# Side-chain preferences of a minibinder against a Chloroflexota OB domain

An arginine-rich surface poses a chemical problem: its charges need partners, but they sit on flexible side chains that water already solvates well. The transport-associated OB type 1 domain-containing protein from Chloroflexota presents such a surface beside aromatic and aliphatic residues, so a binder meets both kinds of chemistry at one site. All structures and outcomes described here are model predictions, and none comes from an experiment.

Target sequence: MADRVAVIQDGRVEQVAGPEEMLFYPESERVADFIGAPNILDCDYCRDLGQGIVELGCRGLKLTVPHEGGPVKKVAILPRHIYISETRPPGLIVNGFEGIVTDIRPSGNTVKIWMDVGGHNLMAEIPSYIFEEMDLAVGRQVFLILRMRRIRCYESAR

Starting binder sequence: MPKYFLYQLSENEVLLEVFNEESKKAFNELLAKGYTIKHAFPEDDGEVLVALKAPKGAKPPKYVW

Modelled complex:
Amino acid sequence: MADRVAVIQDGRVEQVAGPEEMLFYPESERVADFIGAPNILDCDYCRDLGQGIVELGCRGLKLTVPHEGGPVKKVAILPRHIYISETRPPGLIVNGFEGIVTDIRPSGNTVKIWMDVGGHNLMAEIPSYIFEEMDLAVGRQVFLILRMRRIRCYESAR
Amino acid sequence: MPKYFLYQLSENEVLLEVFNEESKKAFNELLAKGYTIKHAFPEDDGEVLVALKAPKGAKPPKYVW
Repeated sequence: MADRVAVIQDGRVEQVAGPEEMLFYPESERVADFIGAPNILDCDYCRDLGQGIVELGCRGLKLTVPHEGGPVKKVAILPRHIYISETRPPGLIVNGFEGIVTDIRPSGNTVKIWMDVGGHNLMAEIPSYIFEEMDLAVGRQVFLILRMRRIRCYESAR
Repeated sequence: MPKYFLYQLSENEVLLEVFNEESKKAFNELLAKGYTIKHAFPEDDGEVLVALKAPKGAKPPKYVW
């Protein structure tokens, strides 16, 4: 007997699934928003770099993450853990990437920002007061950091 | 694994994750060198992400992540 989770909104069952299926494959934006879904990246390869560090290849993005155990198949990154810089840093940054802003939606006292990052659609969530100090708009190029300590690794994903 | 994570964001701005004794020490050392806090982002478990501005004429930190 497998565990099952149901998301119910507005008197309607939106999705019924096991916990990992709900996390990785929310069927709608409404379900994803309800569960606070992280950004999920599928990994093509996991290469041991030694000393508890691996390199993950995720459809063209290369991530350096701490991990011990078997091969990583997916990573999860919470929107609030993505750092956005308006300017390109002067040097190399581990897990630093260029992105293009594709959508901006205020949400209470935060702002949700979607970005195209090497063909991946990633969403970050920043406090409204920080957003107000920035000059972000759809189409703007930004730089983001996916911090090693804030990337969650999953060895099995169905 | 590095003892702490410091990122060079621009010529005069760094980002530091504060989560252990080594990063707290690094934070205090930056303050002692005249760095000022631009923003602090509280995170889970009492950890903090801090953006700091360098004082005029500071040389870049020797590490980056």

The 65-residue binder faces the target mainly with its β-strands. Its acidic residues meet target R80, R147, R149 and R150, while its hydrophobic residues lie against target Y83, I93, I130 and I145. All mutations are in the binder, and each mutant is compared with the parent sequence, meaning the best design up to that point.

## E13D and D44E

Together, E13D and D44E are predicted to weaken binding. In strand 2, E13 grazes target Y83, whereas the shorter D13 has no stable contact. In strand 3, E44 keeps the salt bridge to target R80 and also reaches R150 and H81. The added polar contacts bring no net benefit, and this pair cannot show which mutation is responsible.

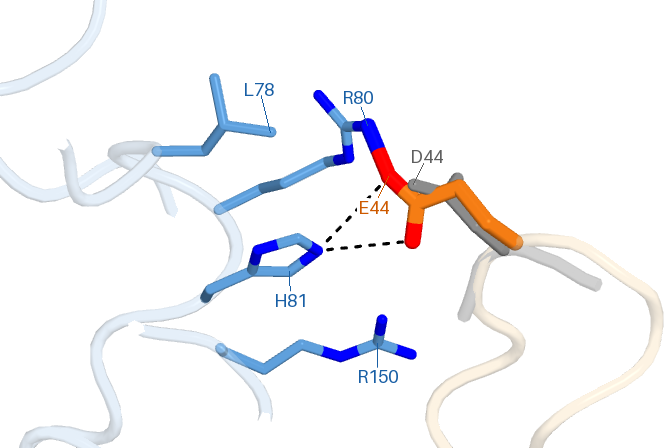
D44E is shown with the old side chain in gray, the new one in orange, and target L78, R80, H81 and R150 in blue. These views use one predicted model apiece and draw its polar contacts as dashes; the discussion ignores those that don't recur across predictions.

## W65F

W65F is predicted to leave binding essentially unchanged. The C-terminal phenylalanine rests against target V94 and M148 as tryptophan does, although the backbone hydrogen bond to V94 disappears. A smaller aromatic ring appears sufficient here. The parent sequence keeps W65.

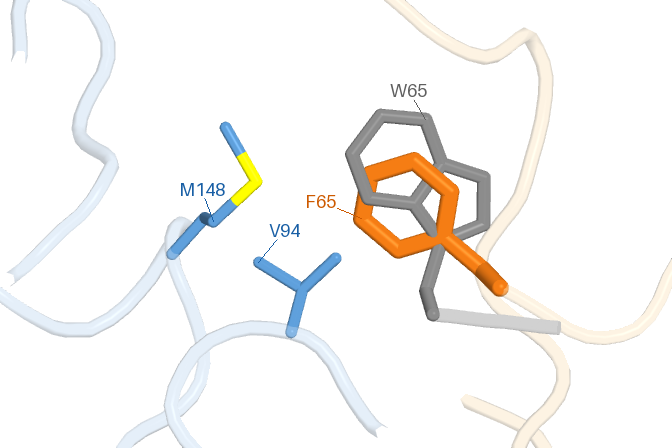
W65F is shown beside target V94 and M148.

## L15A and F41G

The L15A/F41G mutant is predicted to impair binding. Both original side chains cover target Y83, and F41 also meets I130. A15 no longer holds a contact, and G41 only skims target Y129 and I130. Binder E43 also loses its salt bridges to target R147 and R150. Reduced hydrophobic burial is a plausible cause, though the two truncations are not separated.

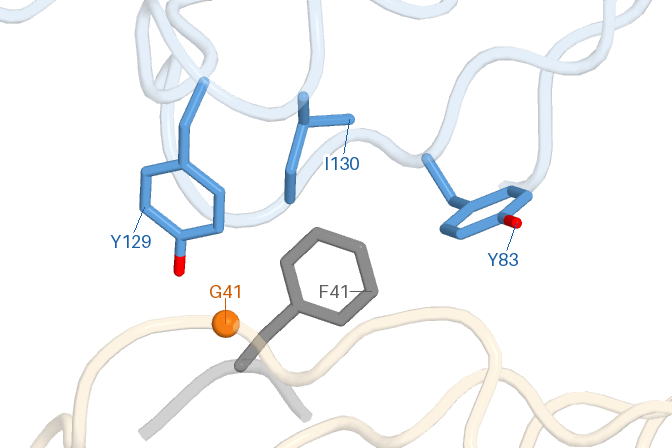
F41G is shown with target Y83, Y129 and I130.

## F5M

With F5M, predicted binding stays about the same. In strand 1, F5 lies against target R149, while M5 makes only glancing contact with M148. Binder E17 also loses its salt bridge to R149. These interactions seem dispensable in this context, but the mutation offers no advantage and is not kept.

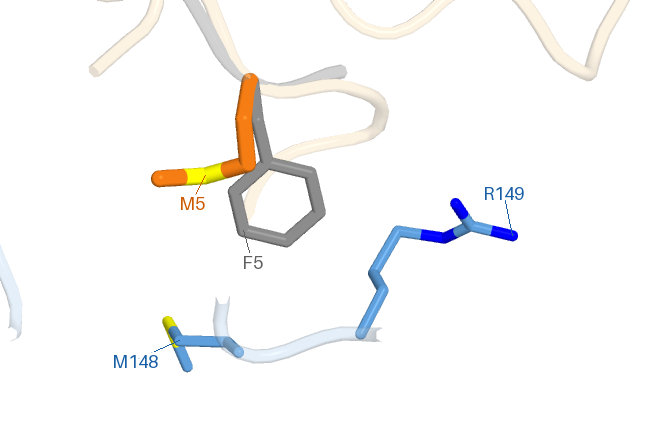
F5M is shown near target M148 and R149.

## S10V

S10V is predicted to weaken binding sharply. S10, in strand 1, brushes target P90, and V10 lightly touches S85 and T87 as well. Binder Y7 leaves target I93 and forms a hydrogen bond to the M148 backbone. The branched side chain may displace the strand, but these modest contact changes do not explain so large an effect.

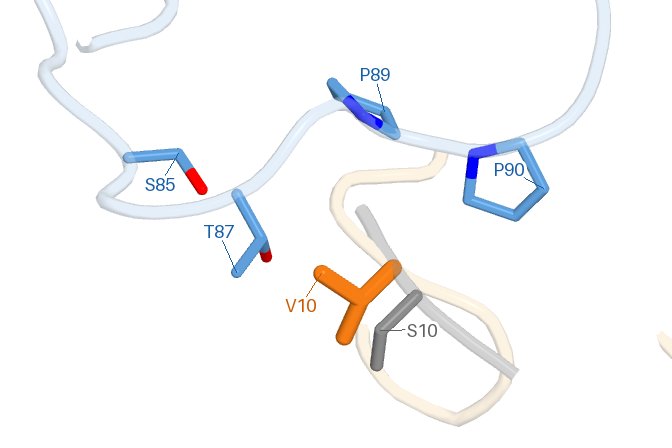
S10V is shown with target S85, T87, P89 and P90.

## E17W and F19D

Combining E17W with F19D is predicted to impair binding severely. In the parent sequence, E17 in strand 2 forms salt bridges with target R147 and R149, and the loop residue F19 leans on R149. The mutant cannot be placed reliably on the target, so its contacts are unknown. Lost charge pairing, tryptophan bulk or the missing phenyl ring could each contribute.

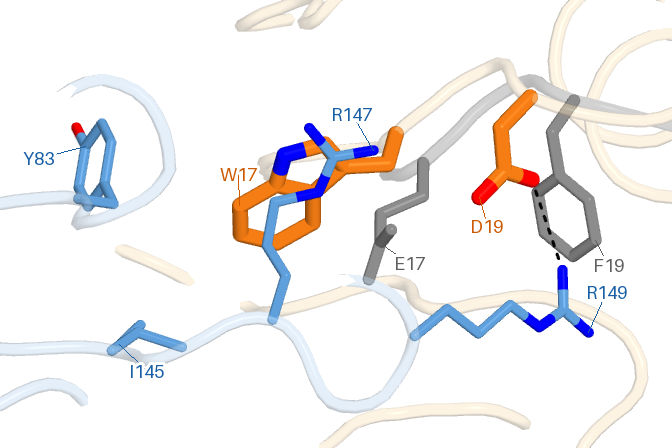
The E17W and F19D positions are shown with target Y83, I145, R147 and R149.

## Y7V

Y7V is predicted to weaken binding. The tyrosine in strand 1 spans target I93, I145 and R147, whereas valine reaches only I93. Binder F5 shifts from target R149 toward I145 and R147, apparently without making up the loss. This broad patch seems to suit a large side chain.

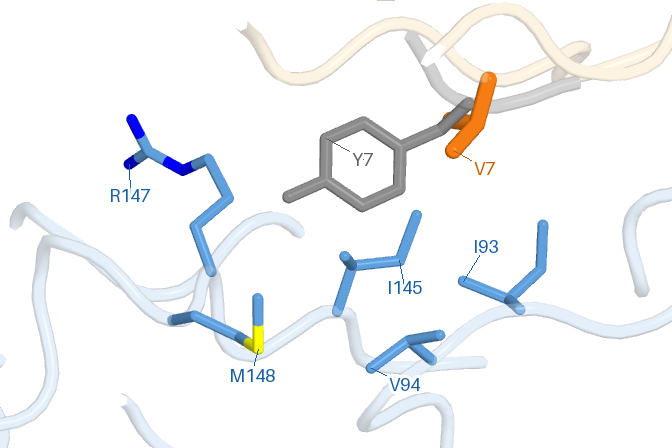
Y7V is shown among target I93, V94, I145, R147 and M148.

## L9M and F41I

L9M and F41I together are predicted to strengthen binding. M9, in strand 1, retains leucine's contact with target Y83 and extends to I145. I41 meets target Y83 and I130 as phenylalanine does. Binder H39 switches its hydrogen bond from target E133 to Y83, and binder D44 gains one to target H81. A closer fit around Y83 may explain the gain, which cannot be assigned to either mutation alone. This mutant becomes the parent sequence.

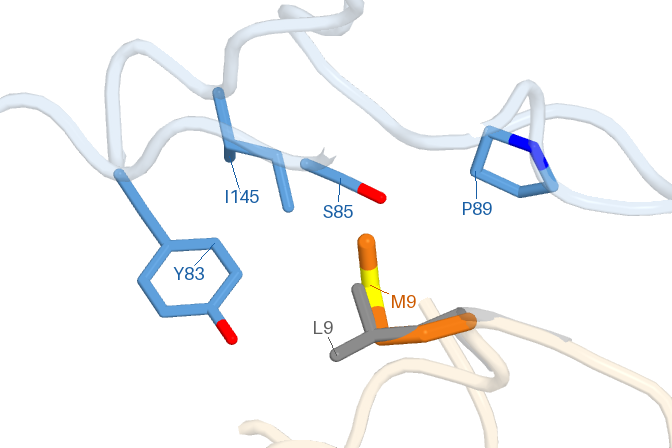
L9M is shown with target Y83, S85, P89 and I145.

## M9Q and H39L

A large loss follows from M9Q with H39L: the pair is predicted to weaken binding markedly. Q9 stays on target Y83 and gains a hydrogen bond to S85, but gives up I145. L39, in strand 3, still touches target I130 but cannot replace histidine's hydrogen bond to Y83. Binder I41 and L49 also lose contact with that ring. Either change in polarity could be disturbing the fit around Y83.

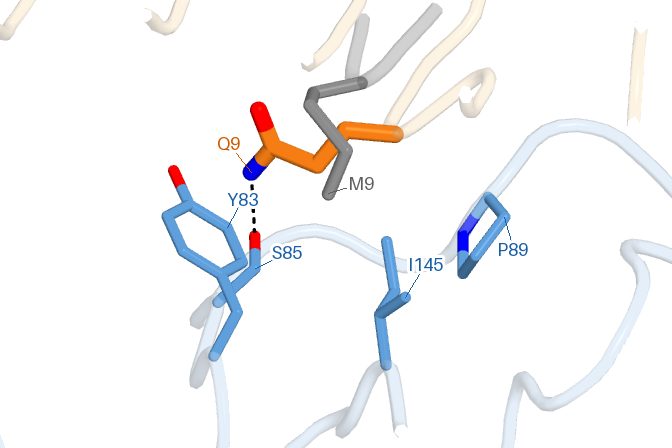
M9Q is shown with target Y83, S85, P89 and I145.

## E43T

E43T is predicted to improve binding. E43, in strand 3, forms salt bridges with target R147 and R150, while threonine only brushes those residues and R80. Binder D44 now settles against target R80 and gains a backbone hydrogen bond to R150, and binder I41 reaches target P127. Binder D44, D45 and E47 already supply negative charge nearby, so removing E43 may ease repulsion, and threonine is also well suited to a β-strand. The mutation joins the parent sequence.

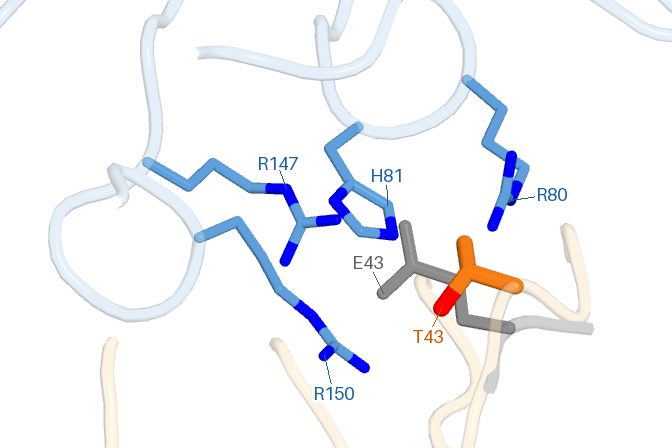
E43T is shown with target R80, H81, R147 and R150.

## D44E

On its own, D44E is predicted to impair binding. Glutamate preserves the salt bridge to target R80 and the hydrogen bond to H81, and adds a salt bridge to R150. However, it loses the close packing against R80 and the backbone hydrogen bond to R150. The shorter aspartate probably fits this space better, consistent with the earlier E13D/D44E result. D44 is retained.

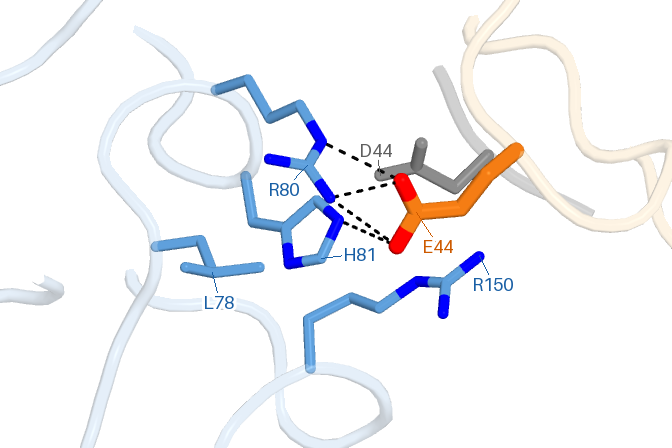
D44E is shown with target L78, R80, H81 and R150.

## E47D

Shortening the acid in strand 4 through E47D is predicted to weaken binding greatly. Both residues form salt bridges with target R147, R149 and R150, so the visible differences lie in their neighbors. Binder D45 loses its salt bridge to R150, and binder D44 trades its packing on R80 and its backbone hydrogen bond to R150 for side-chain contacts with R150. The shorter reach may force the surrounding network into a poorer arrangement.

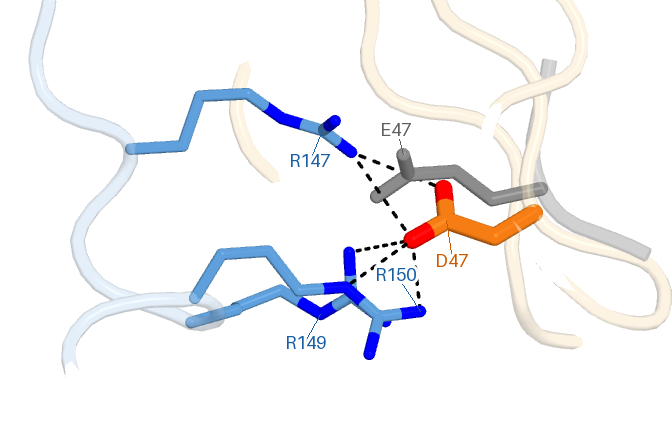
E47D is shown with target R147, R149 and R150.

## M1V

M1V has no appreciable effect on predicted binding. The N-terminal methionine touches target I53 and P66, and valine keeps only I53. The P66 contact therefore seems to contribute little, and the parent sequence stands.

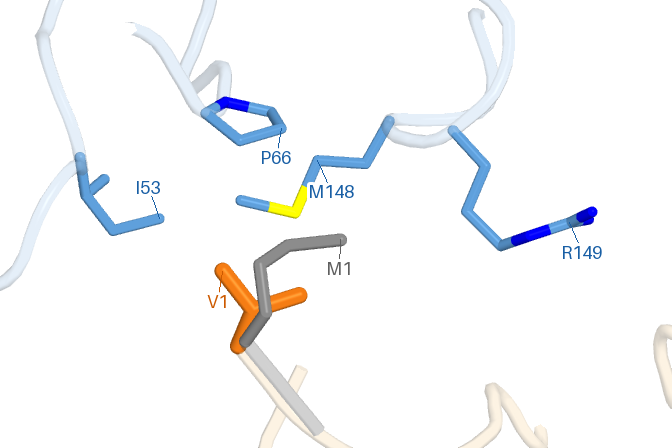
M1V is shown with target I53, P66, M148 and R149.

## L15V and D45S

The combination of L15V and D45S is predicted to impair binding drastically. In the parent sequence, L15 rests on target Y83 and the loop residue D45 forms a salt bridge with target R150. No dependable bound arrangement emerges for the mutant. Valine's shorter reach and serine's lack of charge are both possible causes.

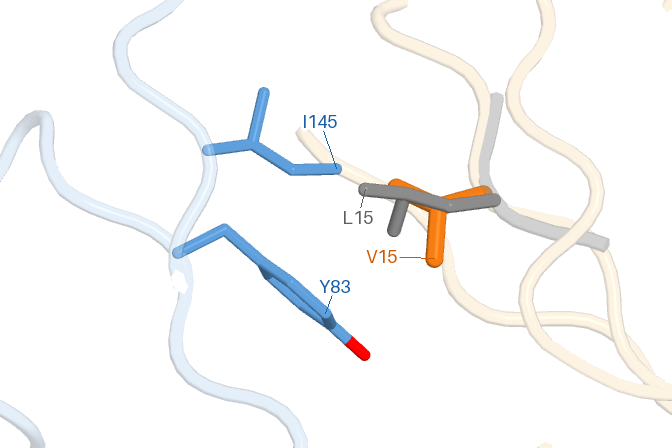
L15V is shown beside target Y83 and I145.

## D44N

D44N is predicted to weaken binding severely. D44 engages target R80, H81 and R150, but the mutant's position on the target is too uncertain to assign contacts. Asparagine is close to aspartate in size yet cannot form the salt bridge to R80. Taken with D44E, this suggests that position 44 needs both a negative charge and a short side chain.

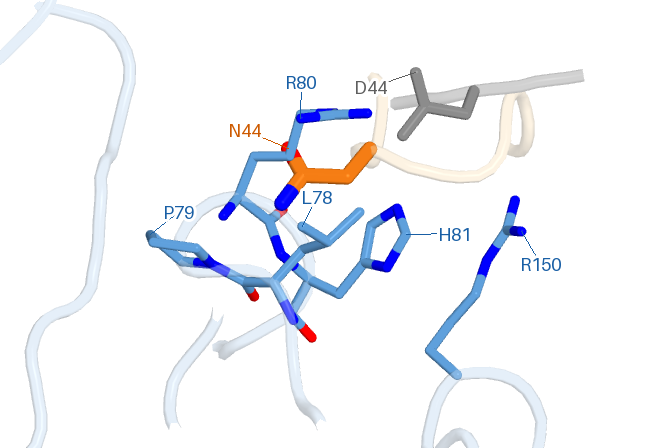
D44N, laid onto the pose of the parent sequence, is shown with target L78, P79, R80, H81 and R150.

## E11R and L49Y

E11R with L49Y is predicted to impair binding substantially. The loop residue E11 grazes target P90, while R11 finds no lasting partner. In strand 4, Y49 keeps leucine's contact with target R147 and also reaches Y83, which binder M9 now leaves. Binder D44 loses its packing on R80 and its backbone hydrogen bond to R150. Crowding by tyrosine or added positive charge near a basic surface could be responsible.

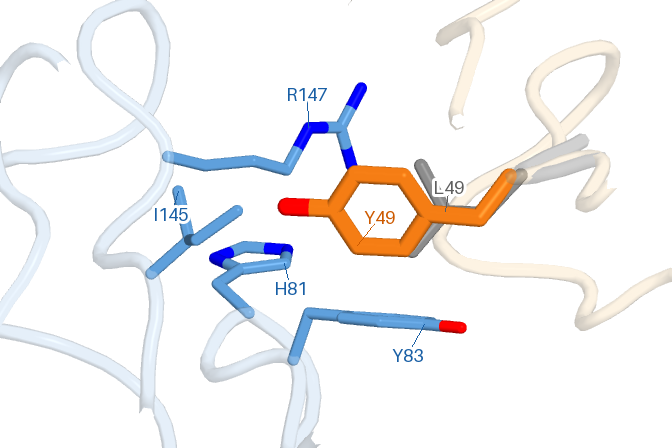
L49Y is shown with target H81, Y83, I145 and R147.

## The resulting design

The best design overall carries L9M, F41I and E43T. It is predicted to bind more strongly than the starting binder, and its interface is modeled with confidence.

Final binder sequence: MPKYFLYQMSENEVLLEVFNEESKKAFNELLAKGYTIKHAIPTDDGEVLVALKAPKGAKPPKYVW

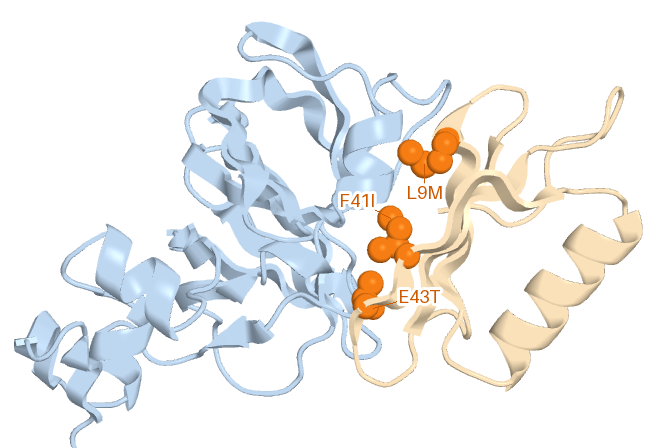
The final complex is shown with the target in pale blue, the binder in pale orange and the side chains that differ from the start as orange spheres.

## What the target wants from a binder

The predictions favor hydrophobic coverage of target Y83 and its neighbors I93, I130 and I145. Binder Y7 supplies a large ring, M9, L15 and I41 supply nonpolar packing, and H39 adds a hydrogen bond to Y83. The evidence for positions 9, 15, 39 and 41 comes only from paired mutations.

At the target's arginines, the predictions favor precisely placed acids: a short aspartate at binder position 44 for R80, and a longer glutamate at 47 for R147, R149 and R150. E17 and D45 complete this network, although neither is tested alone. At position 43, neutral threonine is preferred to glutamate, despite the salt bridges it gives up.

Binder positions 1, 5 and 65 tolerate the hydrophobic replacements tried. The predictions argue against valine at 7 or 10, against neutralizing or lengthening D44, and against shortening E47. More tentatively, they disfavor trimming the side chains around target Y83, or pairing a bulky residue at 49 with a positive charge at 11.